The starting design was a 71-residue minibinder that lay with its first two helices and neighboring loops against the RacP protein of Streptomyces. The structures described here were computed, and every shift in binding is a model's prediction rather than a measurement.

Target: MKPTVSADRIRVALSEARPAVLSFKQLVAATELSPSQTRRGLGILRDIAAQDHLPPLIWTLADGYRFSGDPVELEAYEQAIFKRKLNEFARLITDTIGPHAELDPEDEWVQLVLAQLNGIRAALDMLVRFRRGGTARVGR

Starting design: SDEEDIDDLDDESKASVYHDYMEDMVEAAGGSPEMKAALELVFYLYSDIGLPARFLYNAFKAFYDSYMASQ

Predicted starting complex, target first:
Amino acid sequence: MKPTVSADRIRVALSEARPAVLSFKQLVAATELSPSQTRRGLGILRDIAAQDHLPPLIWTLADGYRFSGDPVELEAYEQAIFKRKLNEFARLITDTIGPHAELDPEDEWVQLVLAQLNGIRAALDMLVRFRRGGTARVGR
Amino acid sequence: SDEEDIDDLDDESKASVYHDYMEDMVEAAGGSPEMKAALELVFYLYSDIGLPARFLYNAFKAFYDSYMASQ
């Protein structure tokens, strides 16, 4: 089965389930796809949804898959991604770049990478700390 | 398929796989309140703290194995 056909079955299943969300297992059951076909379909559905002007496809660990047009929900989803990226970069520094710097502290590549990663981490930290307008009044 | 299929998935799809495994474990534990509470902690650590799904799954599975051995 072509991945685009799988993606269309998933799109229909998610649209028909609204406002309910679907887990991966529920998608497999609703589409009558194999798990592998469902994962491939999900992998391209996000791009197809953008081309077709659908709300973004998101997944949350607690709830599952859905198309979301809710700005608050999308912000939380995106901030969670940025939190994980921050942790990923922190581990890269601790596990690889730090030890590399100990071996060759004057290495041009190490100096460049550390300078760039510190800038990226600062930018991601700002994004993660962002609170939607009026948060000073709401999120004390 | 196998480990290679999982490794080829993006981070979100991998997390979805690990979530389904953990839900199956909660069900196998009879819906144990202890196992449900552990899964809610995984939700928090993944979403709010941003820990990797594979790390959280490995920790959850270790807890599950210990829980089931004590039954």
């Amino acid at each position: 089965m072509k991945p685009t056909v799988s993606a269309d079955r998933i799109r229909v299943a998610l649209s028909e389930a609204r406002p309910a969300v679907l887990s991966f297992k529920q998608l497999v059951a609703a589409t009558e796809l194999s798990p592998s076909q469902t994962r491939r379909g999900l992998g391209i559905l996000r791009d197809i949804a953008a081309q077709d002007h659908l709300p973004p496809l998101i997944w949350t660990l607690a709830d599952g898959y859905r198309f979301s047009g809710d700005p608050v929900e999308l912000e939380a989803y995106e901030q969670a991604i940025f939190k994980r990226k921050l942790n990923e970069f922190a581990r890269l520094i601790t596990d690889t770049i730090g030890p590399h710097a100990e071996l060759d502290p004057e290495d041009e590549w190490v100096q460049l990478v550390l300078a760039q990663l510190n800038g990226i981490r600062a930018a991601l930290d700002m994004l993660v700390r962002f609170r939607r307008g009026g948060t000073a009044r709401v999120g004390r | 398929s196998d480990e290679e299929d999982i490794d080829d998935l993006d981070d979100e799809s991998k997390a979805s796989v690990y979530h389904d495994y953990m839900e199956d474990m909660v069900e196998a534990a009879g819906g144990s309140p202890e196992m449900k509470a552990a899964l809610e902690l995984v939700f928090y650590l993944y979403s709010d703290i941003g820990l990797p799904a594979r790390f959280l799954y490995n920790a959850f599975k270790a807890f599950y194995d210990s829980y089931m051995a004590s039954q």

On the binder's first helix, Glu12 and Asp24 formed salt bridges with the target's Arg46 and Lys25, while Ala15 and Ser16 rested on its Trp59. From the second helix, Phe43 and Tyr46 covered the target's Leu61, and the backbone just beyond them hydrogen-bonded to its Lys83 and Asn87.

The first candidate combined Leu9→Glu, Ala15→Val, Asp20→Glu and Phe43→Lys, and it ranked worse than the start. The original side chains had rested on the target's Arg39, Trp59, Lys25 and Leu61, respectively. The altered binder could not be placed reliably, so no single change could be blamed.

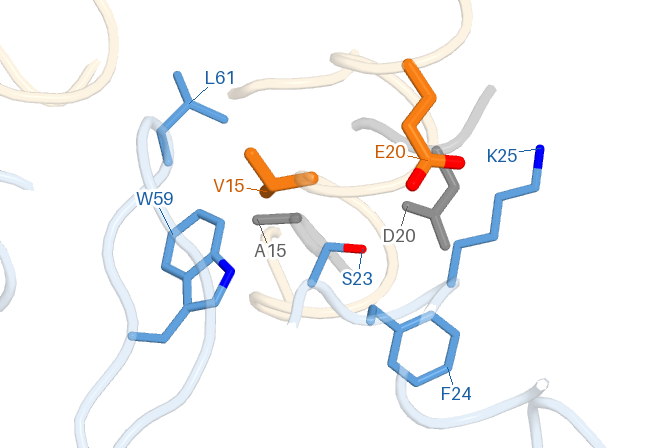
Asp20→Glu and Ala15→Val near the target's Lys25 and Trp59, with old side chains in gray, new ones in orange and target residues in blue. Dashes in these pictures mark polar contacts in a single prediction; a bond that most other predictions lack is treated as absent in the text.

Pairing Asp24→Ala with Gly50→Gln gave a predicted loss, with no dependable pose. Alanine could not keep the salt bridge to the target's Lys25. Gly50 had hydrogen-bonded through its backbone to the target's Asn87, and glutamine may have suited that loop's shape less well.

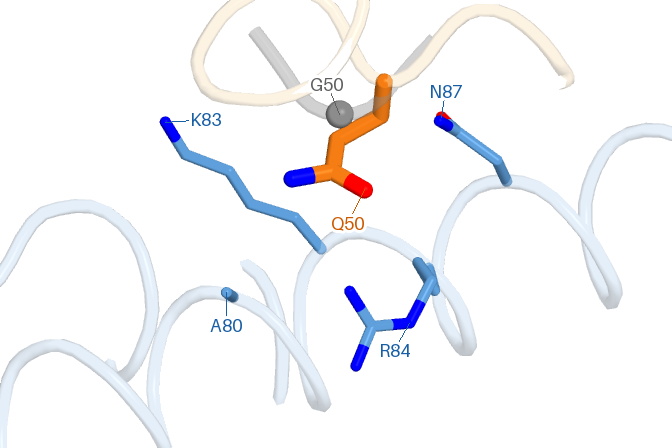
Gly50→Gln beside the target's Lys83, Arg84 and Asn87.

With Asp7→Glu and Asp20→Trp, the ranking stayed about level. Position 7 made no lasting contact either way. The tryptophan spread over the target's Phe24, Lys25, Val28 and Pro35, where aspartate had reached only Lys25. That broader contact brought no clear advantage, and the start remained the working design.

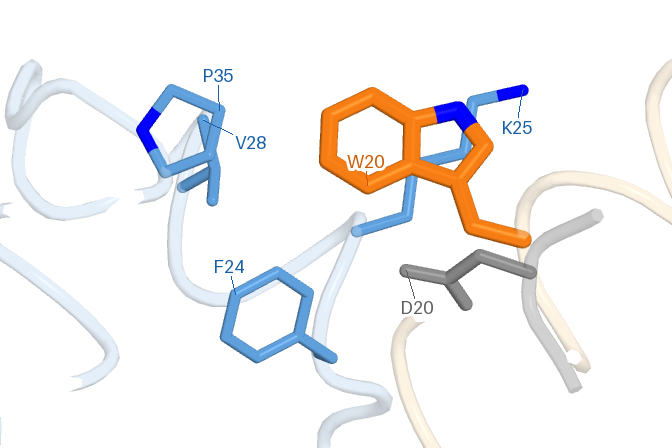
Asp20→Trp with the target's Phe24, Lys25, Val28 and Pro35.

Leu9→Tyr, tried alone, underperformed in silico. Leucine had leaned on the target's Arg39 from the loop before the first helix. The tyrosine version had no trustworthy placement, leaving the cause unclear.

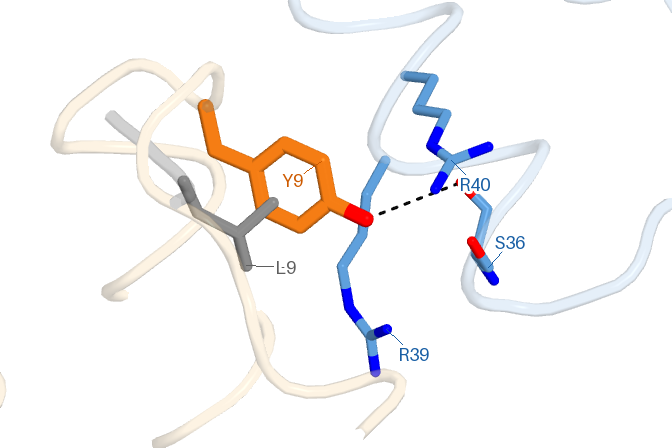
Leu9→Tyr near the target's Ser36, Arg39 and Arg40.

A candidate carrying Leu9→His and Val42→Gln ranked worse. Both changes replaced hydrophobic side chains with polar ones, the first against the target's Arg39 and the second at the edge of its Leu61. No convincing complex emerged to show which mattered.

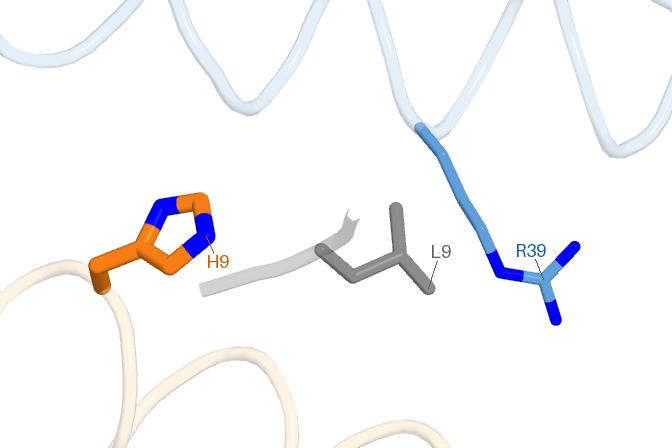
Leu9→His by the target's Arg39, with the variant overlaid on the earlier pose.

Leu51→Phe brought a predicted loss. This loop leucine had only grazed the target's Arg84 and Asn87, and with phenylalanine the binding mode became uncertain. The ring may have disturbed the loop, though such light contacts explained little.

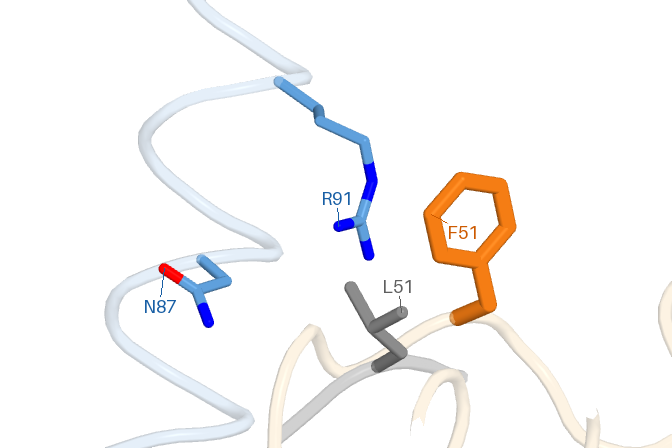
Leu51→Phe near the target's Asn87 and Arg91.

Asp2→Glu together with His19→Gly outperformed the start by a wide margin in silico. Unlike the aspartate, Glu2 brushed the target's Ser34, Pro35 and Ser36, and the binder's Glu4 came to rest on the target's Phe24. Glycine gave up histidine's packing and hydrogen bond at the target's Leu61. Removing that bulk may have let the helix settle differently, but the two changes were not tested separately. This became the working design.

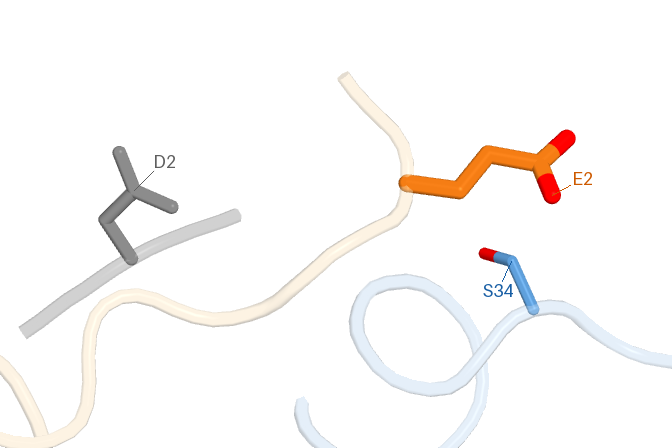
Asp2→Glu near the target's Ser34, with the old binder overlaid on the new pose.

On that background, Leu51→Thr produced a large predicted loss. Threonine lost the leucine's faint touch on the target's Arg84 and Asn87, which seemed too little to explain the drop. Since phenylalanine had also fared poorly, leucine's particular shape may have helped organize the binder's own loop.

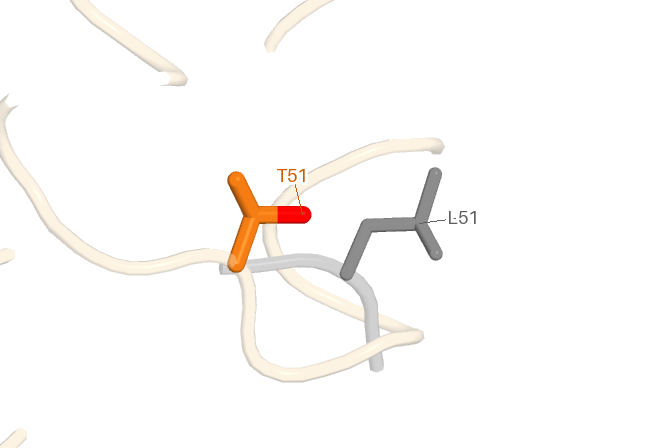
Leu51→Thr, with the old binder overlaid on the new pose and no target residue near enough to draw.

The next candidate made Ser16→Ala, Asp20→Trp, Phe43→Lys and Ser47→Asp, and it ranked better. Ala16 gave up a hydrogen bond to the target's Arg39 but packed on its Phe24 as well as Trp59. Trp20 covered the target's Phe24, Lys25 and Val28, and Lys43 kept phenylalanine's contacts with its Leu61 and Ala62.

Asp47 hydrogen-bonded to the backbone of those same two target residues, whereas serine had made only glancing contacts elsewhere. A carboxylate is well suited to accepting bonds from exposed backbone amides. No change could be credited individually, and all four entered the working design.

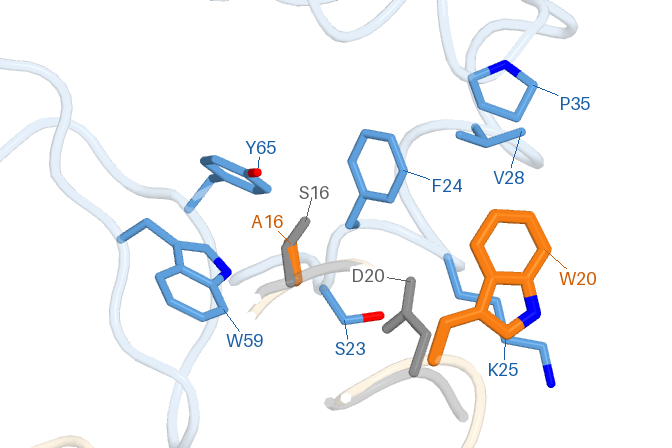
Asp20→Trp and Ser16→Ala among the target's Phe24, Lys25, Val28 and Trp59.

Ala16→Leu, Val42→Glu, Tyr46→Phe and Asp47→Thr together ranked far worse and left no reliable pose. Leucine may have crowded the target's Phe24 and Trp59, while glutamate put a charge near its Leu61. Phenylalanine lacked the hydroxyl available for bonding to the target's Arg84, and threonine removed the carboxylate at its Leu61–Ala62 backbone. Any of these could have contributed.

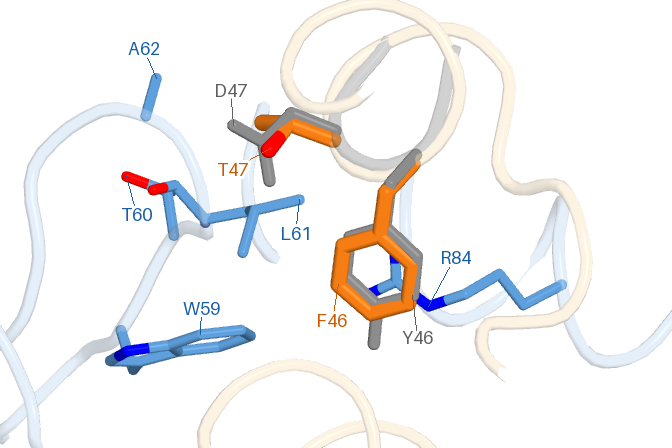
Asp47→Thr and Tyr46→Phe near the target's Leu61, Ala62 and Arg84, with the variant overlaid on the earlier pose.

Glu4→Gln with Glu23→Arg led to a steep predicted loss and an unresolved placement. Glu4 had no persistent contact at this stage, and Glu23 only skimmed the target's Ser23 and Lys25. Making the binder less negative may have been unfavorable against a surface rich in lysine and arginine.

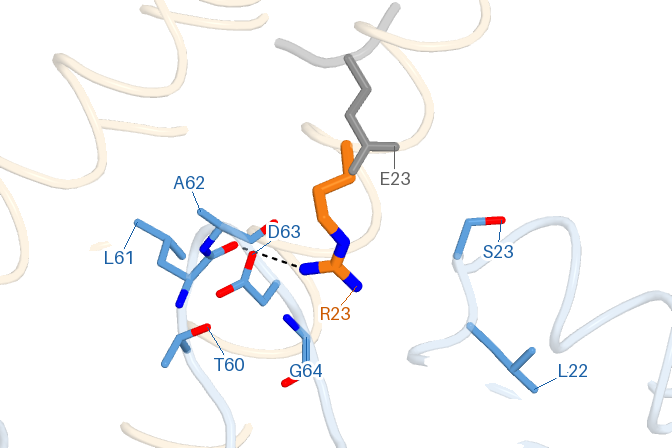
Glu23→Arg near the target's Ser23, Leu61 and Asp63.

A candidate with Glu4→Val, Glu12→Pro, Ser13→Phe and Asp47→Asn underperformed badly in silico, again without a credible pose. Proline removed Glu12's salt bridge to the target's Arg46 and hydrogen bond to its Tyr77, and could have distorted the helix. Positions 4 and 47 also lost their charges, and position 13 gained bulk beside the target's Arg39.

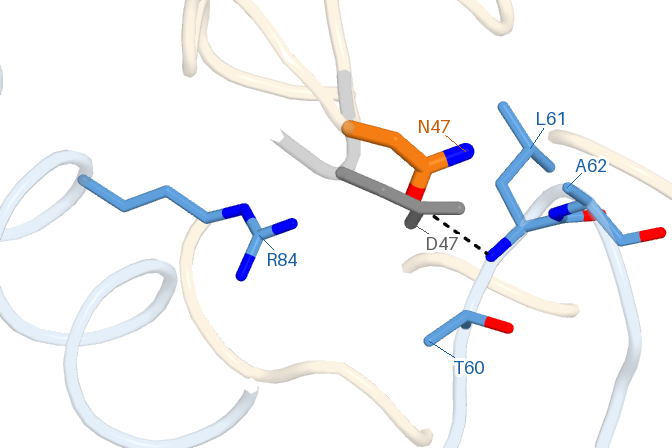
Asp47→Asn beside the target's Thr60, Leu61, Ala62 and Arg84.

Leu9→Tyr was then tried on the current working design, giving a predicted gain. Tyrosine kept leucine's packing on the target's Arg39 and added hydrogen bonds to the side chain and backbone of its Ser36. The binder's Glu4 also gained a backbone bond to that serine and a salt bridge with the target's Arg40. The same change had ranked worse on the start, so its value apparently depended on the intervening changes, perhaps through how they positioned the loop. It was carried forward.

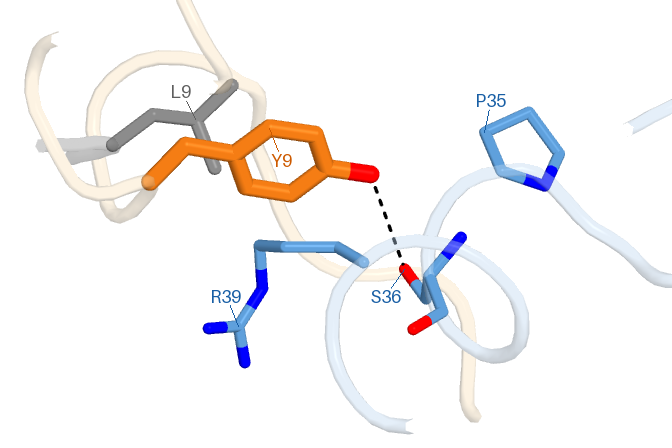
Leu9→Tyr with the target's Pro35, Ser36 and Arg39.

Combining Glu12→Tyr, Lys43→Ile, Tyr46→Phe and Arg54→Tyr caused a large predicted loss. Tyr12 packed on the target's Arg46, Tyr77 and Ile81 but lacked glutamate's salt bridge and hydrogen bond. Ile43 kept only the target's Leu61, Phe46 held no stable contact, and position 54 stayed out of the interface. The whole binder shifted, and its Glu3 and Glu4 lost their hydrogen bonds at the target's Ser34 and Ser36.

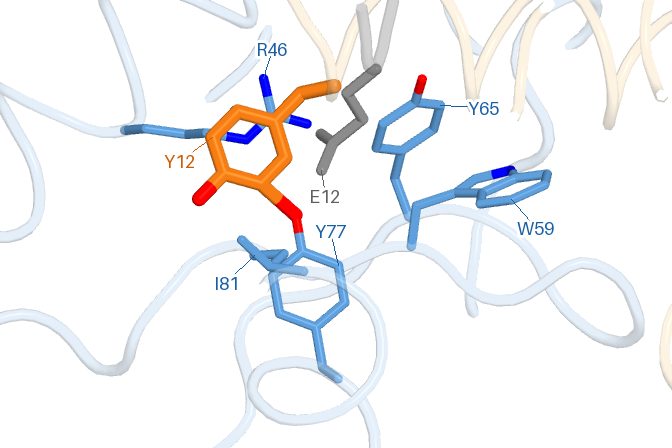
Glu12→Tyr among the target's Arg46, Trp59, Tyr77 and Ile81.

Ser13→Asp on its own ranked worse. The aspartate traded serine's packing on the target's Arg39 for a salt bridge with its Arg46. Meanwhile, the binder's Glu3 and Glu4 lost their hydrogen bonds at the target's Ser34 and Ser36, which may have outweighed the new charge pair.

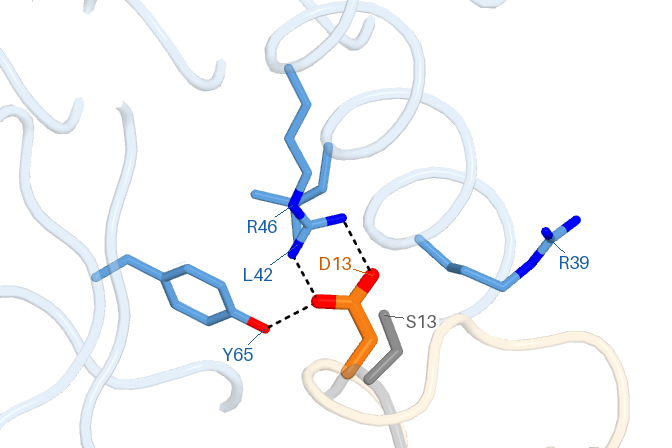
Ser13→Asp near the target's Arg39 and Arg46.

Asp7→Glu alongside Ser13→Asp likewise underperformed in silico. Position 7 remained uninvolved, and this time Asp13 bridged to the target's Arg46 while still packing on its Arg39. The same Glu3 and Glu4 bonds disappeared, suggesting that the cost lay at the binder's N-terminus.

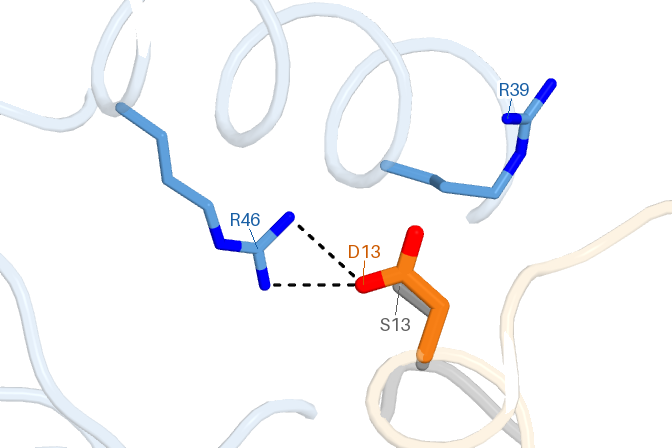
Ser13→Asp with the target's Arg39 and Arg46.

The best design overall carried Asp2→Glu, Leu9→Tyr, Ser16→Ala, His19→Gly, Asp20→Trp, Phe43→Lys and Ser47→Asp. It ranked far better than the start, and its interface was predicted with confidence.

Final design: SEEEDIDDYDDESKAAVYGWYMEDMVEAAGGSPEMKAALELVKYLYDDIGLPARFLYNAFKAFYDSYMASQ

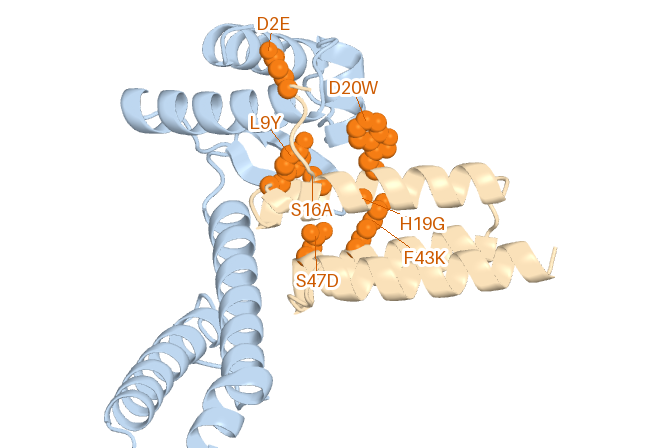
The whole final complex, with the target in pale blue, the binder in pale orange and side chains that differ from the start as orange spheres.

For this target, the predictions favor an acidic N-terminal loop, with the binder's Glu3, Glu4 and Asp10 meeting the target's Ser34, Ser36, Arg39 and Arg40. Tyrosine at binder position 9 can add both packing and hydrogen bonds there, given a suitable background. Along the first helix, they favor Glu12 and Asp24 opposite the target's Arg46 and Lys25, small residues at 15, 16 and 19 by its Trp59 and Leu61, and room for tryptophan at 20 over its Phe24 and Val28. On the second helix, they favor Tyr46 against the target's Trp59, Leu61 and Arg84, with Lys43 and Asp47 at its Leu61–Ala62 loop. Several of these preferences rest on grouped changes and are tentative.

The predictions argue against replacing the binder's Leu51 with phenylalanine or threonine, and against aspartate at 13, despite its salt bridge. Less directly, they discourage removing Tyr46's hydroxyl, replacing Gly50, or stripping away the acidic side chains that face the target's arginines and lysines.